# Nanobody mutants against Mycobacterium tuberculosis alpha-amylase

Target sequence: MQPFITRLNIIRRLHPAFQQLRTIHFHHVDNDALLAYSKFDPATGDCVLVVVTLNAFGPEEATLWLDMAALGMEDYDRFWVRDEITGEEYQWGQANYIRIDPARAVAHIINMPAVPYESRNTLLRRR

Starting nanobody, numbered sequentially: QVQLVESGGGLVQAGDSLRLACAASGITSIIYLNGWFRQAPGKEREYIARITASGKSTYYADSVKGRYTISRDNAKNTAYLQMNSLKPEDTANYYCAAVEIRISEGEIKLSLYWGQGTQVTVSS

Structure prediction before any mutation:
Amino acid sequence: MQPFITRLNIIRRLHPAFQQLRTIHFHHVDNDALLAYSKFDPATGDCVLVVVTLNAFGPEEATLWLDMAALGMEDYDRFWVRDEITGEEYQWGQANYIRIDPARAVAHIINMPAVPYESRNTLLRRR
Amino acid sequence: QVQLVESGGGLVQAGDSLRLACAASGITSIIYLNGWFRQAPGKEREYIARITASGKSTYYADSVKGRYTISRDNAKNTAYLQMNSLKPEDTANYYCAAVEIRISEGEIKLSLYWGQGTQVTVSS
């Protein structure tokens, strides 16, 4: 548990988007042992999605249902993401399979595609 | 500091049922997840069940699936493990665990607590 908590705190310090709570948006996960949220940093243009396990005992899996409008996307959009911890790339859409094993990693930090600032401003009021 | 106290263990015969309880005290935030483990002599500790705060998300190891039911009473901060159709191979020291969650200023902090264990002995 201590390494899990320490690692989560280190990730928080390294990514500038984690510094501002007002830009956090929660997404639906069909397993409440997992938490998923995104942050947008208007100063850097970064958008990250974090999937974190709340279960220190064993692996958890779920379907992550993204609020596509909050990400500046249409529900049918497909896009490439990169897990910042593993370096792996995936093609994602509105519904995505996720799995976290706390013995291997405590979170996924997903770099989301950049959305043009003008497009995100048009959609920010939906937050 | 959260303290967990198990109760309900004992000596029973094969085919009997037992209900274990895990009462939490000293809670300063929310117990988000409860788990049960067991350890038989000379064996590694086995993760057997967990339940989340909503009560809707559960997990059971294959060794106990269908015979054990985990539940929780949030008003009492107590988790339960109902054990039915007990077998001699279920003989073990049973441990509860809890994950406390605190959210403040963009930070999620998790704390893990363990009980001291309660012995379950199933005779043939």

All structures and outcomes here come from computed predictions, not laboratory measurements.

## Gly35Leu + Ile108Phe + Leu110Phe + Leu112Lys

Binder Gly35 grazes target Phe57, and Ile108 grazes target Asn9, Leu35 and Tyr37. Leu110 rests on target Phe4, Ile5 and Leu54, and Leu112 on target Phe57. Is this mutant predicted to bind better or worse than the starting reference?

Result: Worse, with no reliable pose. Added bulk and charge may disturb these hydrophobic contacts.

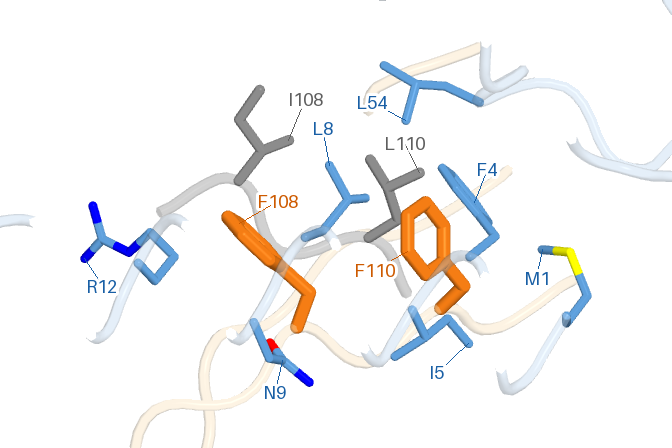
Leu110Phe and Ile108Phe near target Phe4, Ile5 and Leu54, with old side chains gray, new ones orange and target residues blue. In every panel, a dashed line is a polar contact in that particular model; a bond that most other predictions lack is treated as absent in the text.

## Tyr32Phe + Ser57Ala + Gly106Leu + Glu107Ile

In CDR1, Tyr32 lies against target Asp32 and Leu54, hydrogen-bonding to the former's backbone. Binder Ser57 bonds to target Asn31, while Gly106 and Glu107 engage target Arg12. Do these mutations sacrifice predicted binding strength?

Result: Yes, and placement becomes uncertain. Removing hydrogen-bonding hydroxyls may contribute.

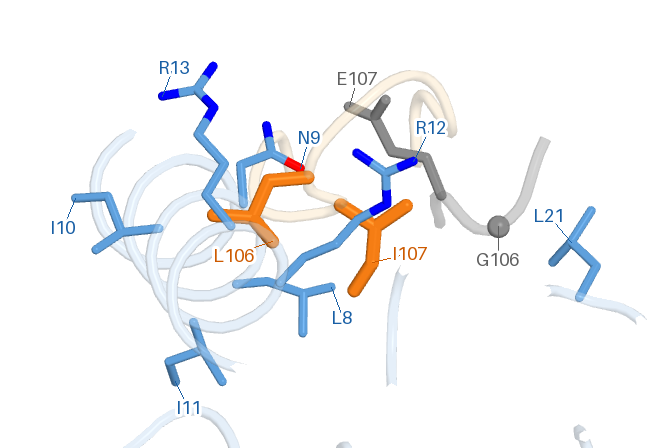
Gly106Leu and Glu107Ile, overlaid on the reference pose near target Arg12 and Leu21.

## Arg50Glu + Glu105Asp + Leu112Phe

Binder Arg50 forms a salt bridge with target Glu60, Glu105 brushes target Leu21, and Leu112 meets target Phe57. Which way does predicted affinity shift?

Result: Downward, without a dependable pose. Glutamate at 50 probably repels target Glu60.

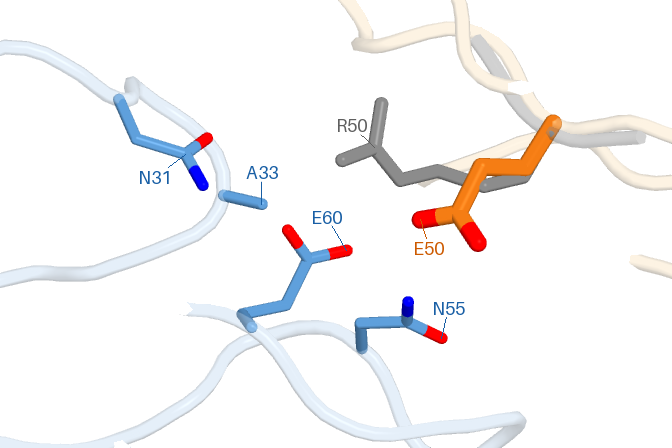
Arg50Glu, overlaid on the reference pose near target Glu60.

## Asn34Ser + Gly35Pro + Thr52Ile + Ile108Leu

Binder Thr52 hydrogen-bonds to target Asp32 and touches target Ala33. Gly35 and Ile108 make only glancing contacts, and Asn34 nothing steady. Is this mutant expected to bind more poorly than the reference?

Result: Yes, and no clear pose emerges. Proline may distort its strand, or isoleucine crowd position 52.

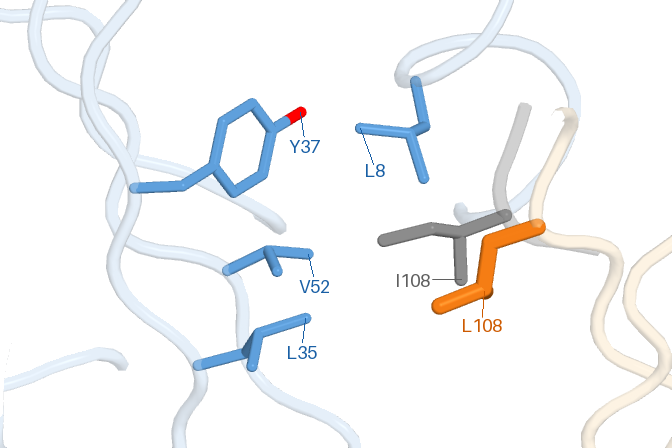
Ile108Leu, overlaid on the reference pose near target Leu35, Tyr37 and Val52.

## Tyr32Leu + Ser54Asp + Leu112Asn

Binder Tyr32 and Ser54 hydrogen-bond to target Asp32, and Leu112 leans on target Phe57. Is the mutant predicted to bind more strongly?

Result: No, more weakly, with its position unresolved. The new aspartate plausibly repels target Asp32, and asparagine is a poor hydrophobic partner.

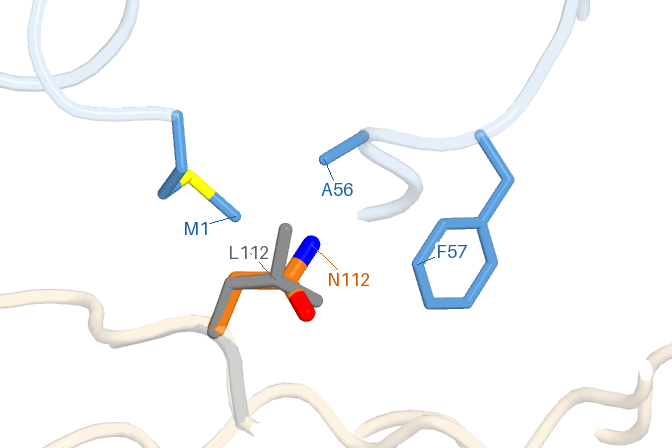
Leu112Asn, overlaid on the reference pose near target Phe57.

## Gly35Glu + Thr52Leu + Leu112Pro

Binder Gly35 and Leu112 border target Phe57, while Thr52 meets target Asp32 and Ala33. Do these mutations make a better or worse predicted binder?

Result: A worse one, lacking a trustworthy pose. Charge and proline may disrupt the surface that receives target Phe57.

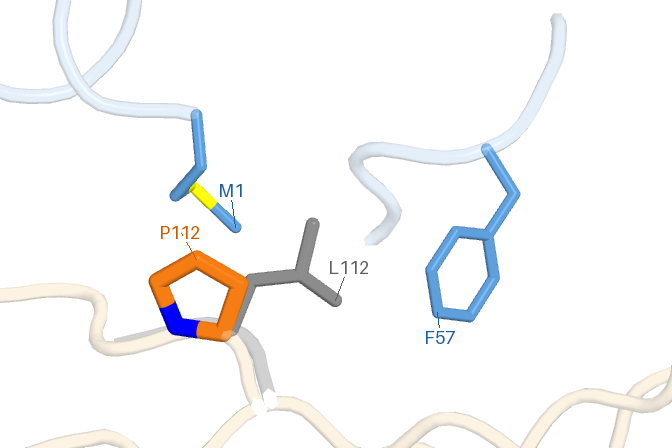
Leu112Pro, overlaid on the reference pose near target Met1 and Phe57.

## Tyr32Arg + Ile101Leu + Gly106Leu + Ile108Trp

Binder Tyr32 contacts target Asp32 and Leu54, and Gly106's backbone bonds to target Arg12. Ile101 skims target Leu54, and Ile108 target Asn9, Leu35 and Tyr37. Is predicted binding strength sacrificed?

Result: No, it improves, making this the reference. Trp108 settles against target Leu8, Arg12 and Tyr37, with a backbone hydrogen bond to that arginine. Leu106 reaches target Leu21, Leu101 grazes target Leu35, and Arg32 keeps target Leu54 but loses the hydrogen bond. Fuller CDR3 packing may explain the gain, though no mutation is tested alone.

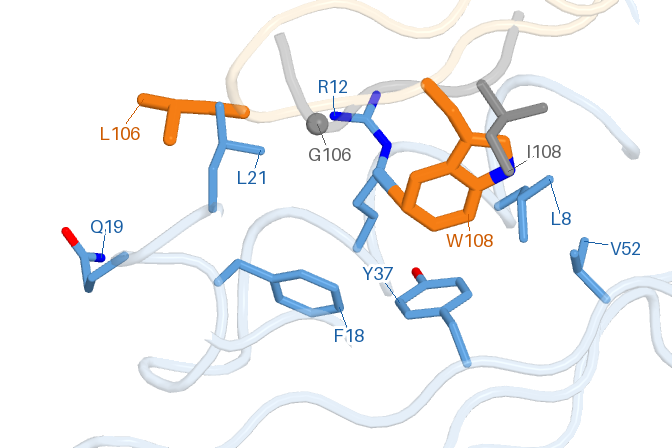
Ile108Trp and Gly106Leu near target Leu8, Arg12, Leu21 and Tyr37.

## Thr52Gln + Glu105Tyr + Glu107Tyr + Leu112Phe

Binder Glu107 now forms a salt bridge with target Arg12. Thr52 bonds to target Asp32, Glu105 brushes target Leu21, and Leu112 touches target Phe57. Where does predicted affinity move?

Result: Sharply downward, with no settled pose. Every replacement is larger, so crowding is plausible.

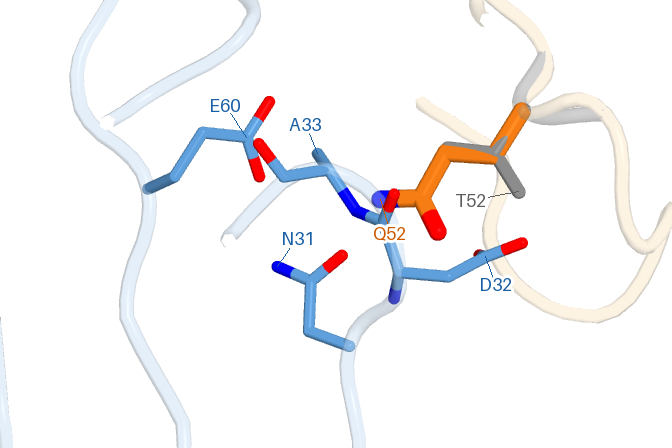
Thr52Gln, overlaid on the reference pose near target Asp32 and Ala33.

## Arg50Gly + Ser54Thr + Leu112Tyr

Binder Arg50 pairs with target Glu60, Ser54 with target Asp32, and Leu112 with target Phe57. Is binding expected to be poorer?

Result: Yes. Thr54 keeps its hydrogen bonds, but the salt bridge disappears, as does binder Tyr47's bond to target Asn55. Tyr112 trades target Phe57 for Met1, Phe4 and Ala56, which apparently does not compensate.

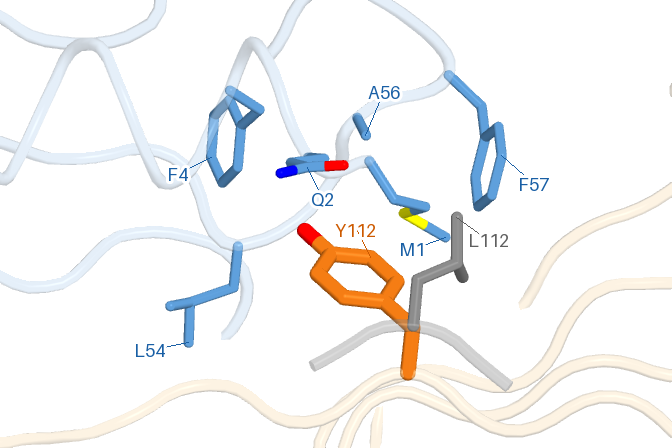
Leu112Tyr near target Met1, Phe4, Ala56 and Phe57.

## Arg50Lys + Thr52Val + Leu110Lys

Binder Arg50 bridges to target Glu60, Thr52 bonds to target Asp32, and Leu110 covers target Leu54. Is stronger binding predicted?

Result: Yes, much stronger, and this becomes the reference. Lys50 preserves the salt bridge, Val52 fits against target Asp32 and Ala33 without hydrogen-bonding, and Lys110 adds a bond to target Thr53's backbone. Binder Leu33, Ala53 and Leu101 gain packing, perhaps reflecting a closer fit that outweighs lost contacts with target Arg12, Leu21 and Asn31.

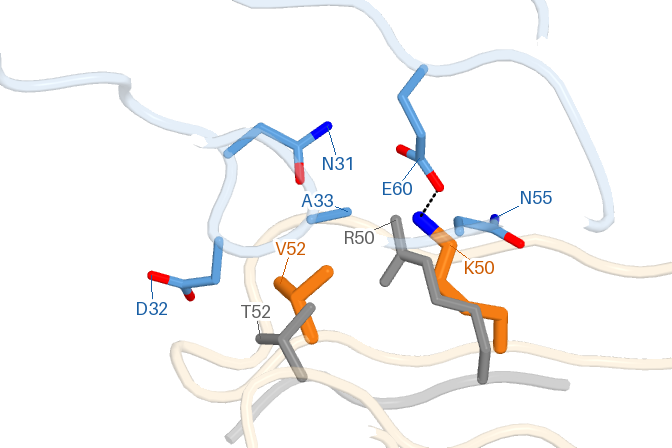
Thr52Val and Arg50Lys near target Asp32, Ala33 and Glu60.

## Arg32Ala + Ile103Leu + Ser104Leu

Binder Arg32 now hydrogen-bonds to the backbone of target Asp32 and Leu34 and lies against target Leu54. Ile103 touches target Phe26, while Ser104 has no steady partner. Is the predicted binder better or worse?

Result: Far worse, with no credible pose. Alanine is probably too short to replace arginine's packing, and its side chain cannot hydrogen-bond.

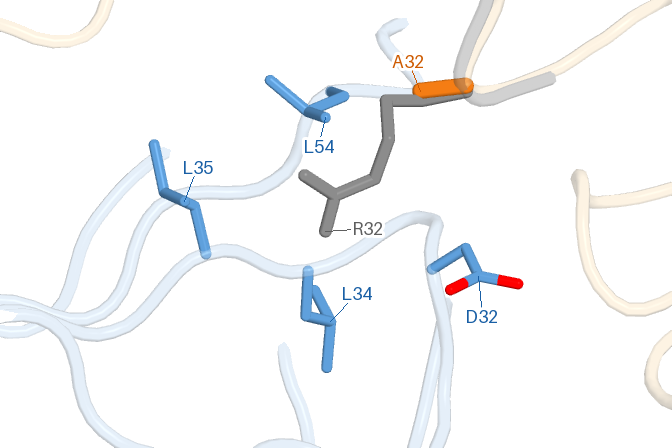
Arg32Ala, overlaid on the reference pose near target Asp32, Leu34 and Leu54.

## Lys50Arg + Val52Met + Ile103Met + Leu106Ile

Binder Lys50 pairs with target Glu60, and Val52 meets target Asp32 and Ala33. Ile103 touches target Phe26, and Leu106 target Arg22. Does the mutant give up predicted strength?

Result: Yes, a great deal. The salt bridge survives, Met103 also reaches target Leu35, and Ile106 moves to target Leu21. However, binder Leu33 and Ala53 lose packing and Ser54 loses a bond to target Asp32, suggesting that bulk at 50 and 52 loosens this patch.

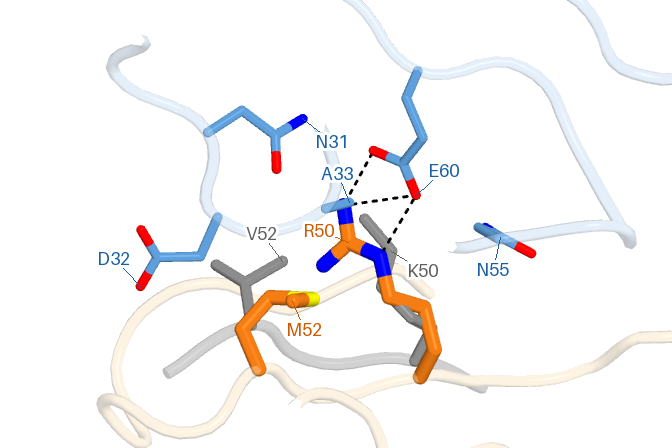
Val52Met and Lys50Arg near target Asp32, Ala33 and Glu60.

## Ile30Glu + Asn34Val + Ser104Thr + Glu105Ser

Binder Glu105 makes a backbone-to-backbone hydrogen bond with target Ile24. Ile30, Asn34 and Ser104 have no lasting target contacts. How does predicted affinity shift?

Result: Upward, giving a new reference. Ser105 keeps the backbone bond, Thr104 brushes target Ile24 and Phe26, and Leu106 loses its packing on target Arg22. These contacts do not explain the gain.

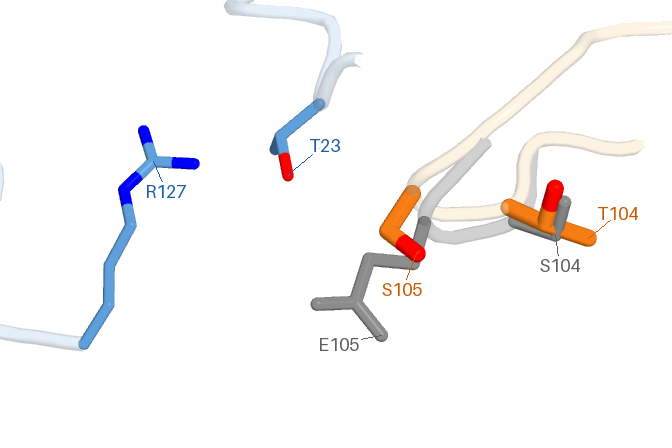
Glu105Ser and Ser104Thr near target Thr23 and Arg127.

## Val52Thr + Ser105Glu + Leu106Gly + Lys110Leu

Binder Val52 meets target Asp32 and Ala33, Ser105 bonds to target Ile24, Leu106 skims target Leu21, Arg22 and Ile24, and Lys110 rests on target Leu54. Are these reversions expected to weaken binding?

Result: Yes. Thr52 regains its bond to target Asp32, but the backbone bond at 105 vanishes and binder Leu101 leaves target Leu54. A reseated CDR3 may be responsible.

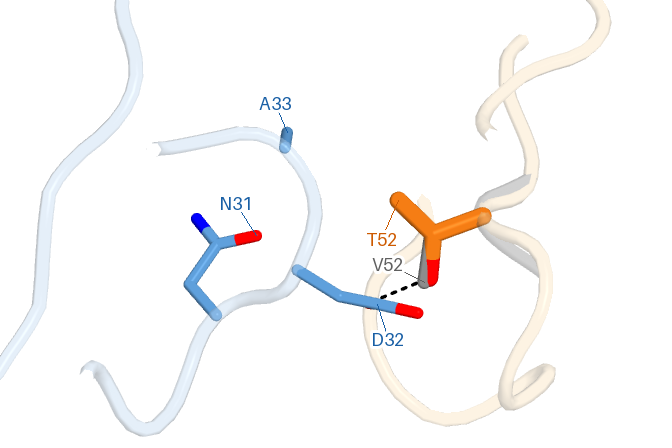
Val52Thr near target Asp32 and Ala33, with the reference overlaid on the mutant's pose.

## Arg32Asn + Lys50Arg + Ala53Gln + Trp108Leu

Binder Arg32 bonds to target Asp32's backbone, Ala53 grazes that residue, and Lys50 pairs with target Glu60. Trp108 now spans target Leu35, Tyr37 and Val52. Is tighter binding predicted?

Result: No, far weaker, and the pose shifts. The salt bridge remains, but Asn32 keeps only target Leu54, Leu108 keeps only target Val52, and the bond to target Ile24 is lost. The smaller side chains at 32 and 108 probably anchor less well.

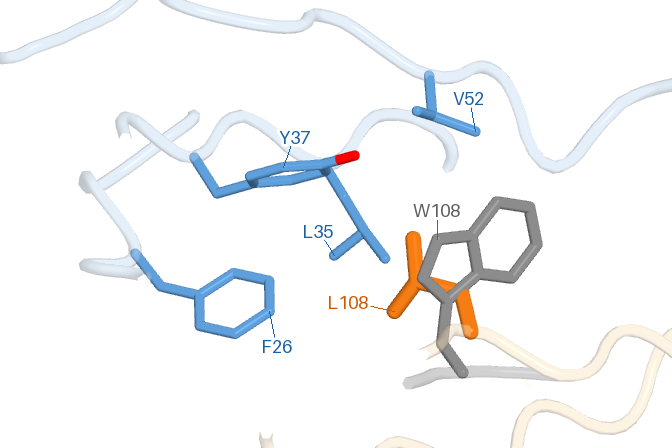
Trp108Leu near target Leu35, Tyr37 and Val52, with the reference overlaid on the mutant's pose.

## What the predictions favor

The best design carries Tyr32Arg + Ile101Leu + Gly106Leu + Ile108Trp, then Arg50Lys + Thr52Val + Leu110Lys, then Ile30Glu + Asn34Val + Ser104Thr + Glu105Ser. It is predicted to bind far better than the start, with a confidently modelled interface.

Final sequence: QVQLVESGGGLVQAGDSLRLACAASGITSEIRLVGWFRQAPGKEREYIAKIVASGKSTYYADSVKGRYTISRDNAKNTAYLQMNSLKPEDTANYYCAAVELRITSLEWKKSLYWGQGTQVTVSS

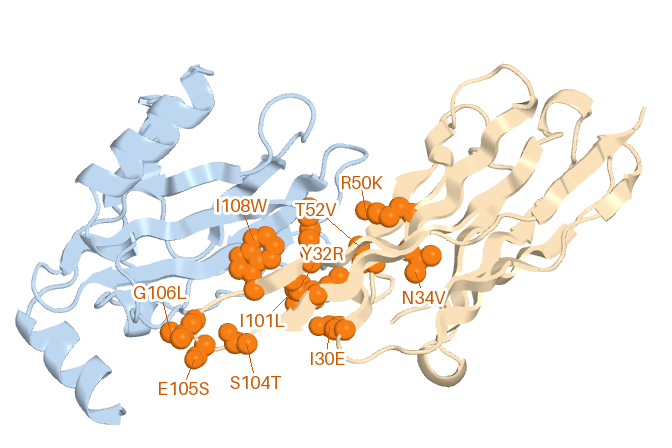
The final complex, with the target pale blue, the binder pale orange and mutated side chains as orange spheres.

Because mutations come in groups, individual preferences are inferences. Around target Asp32, Ala33 and Glu60, the predictions favor a long hydrogen-bond donor at binder position 32, lysine at 50, compact valine at 52 and a small hydroxyl at 54.

Elsewhere they favor hydrophobic coverage. Binder Trp108 covers target Leu35, Tyr37 and Val52, while Leu33, Leu101 and Lys110 gather around target Leu54. Binder Phe37, Tyr47, Leu112 and Trp114 surround target Phe57. Binder Ile103 meets target Phe26, and Ser105 adds a backbone bond to target Ile24.

The predictions discourage acids at binder positions 50 and 54, side chains larger than valine at 52, shortening Arg32 or Trp108, and replacing Gly35 or Leu112.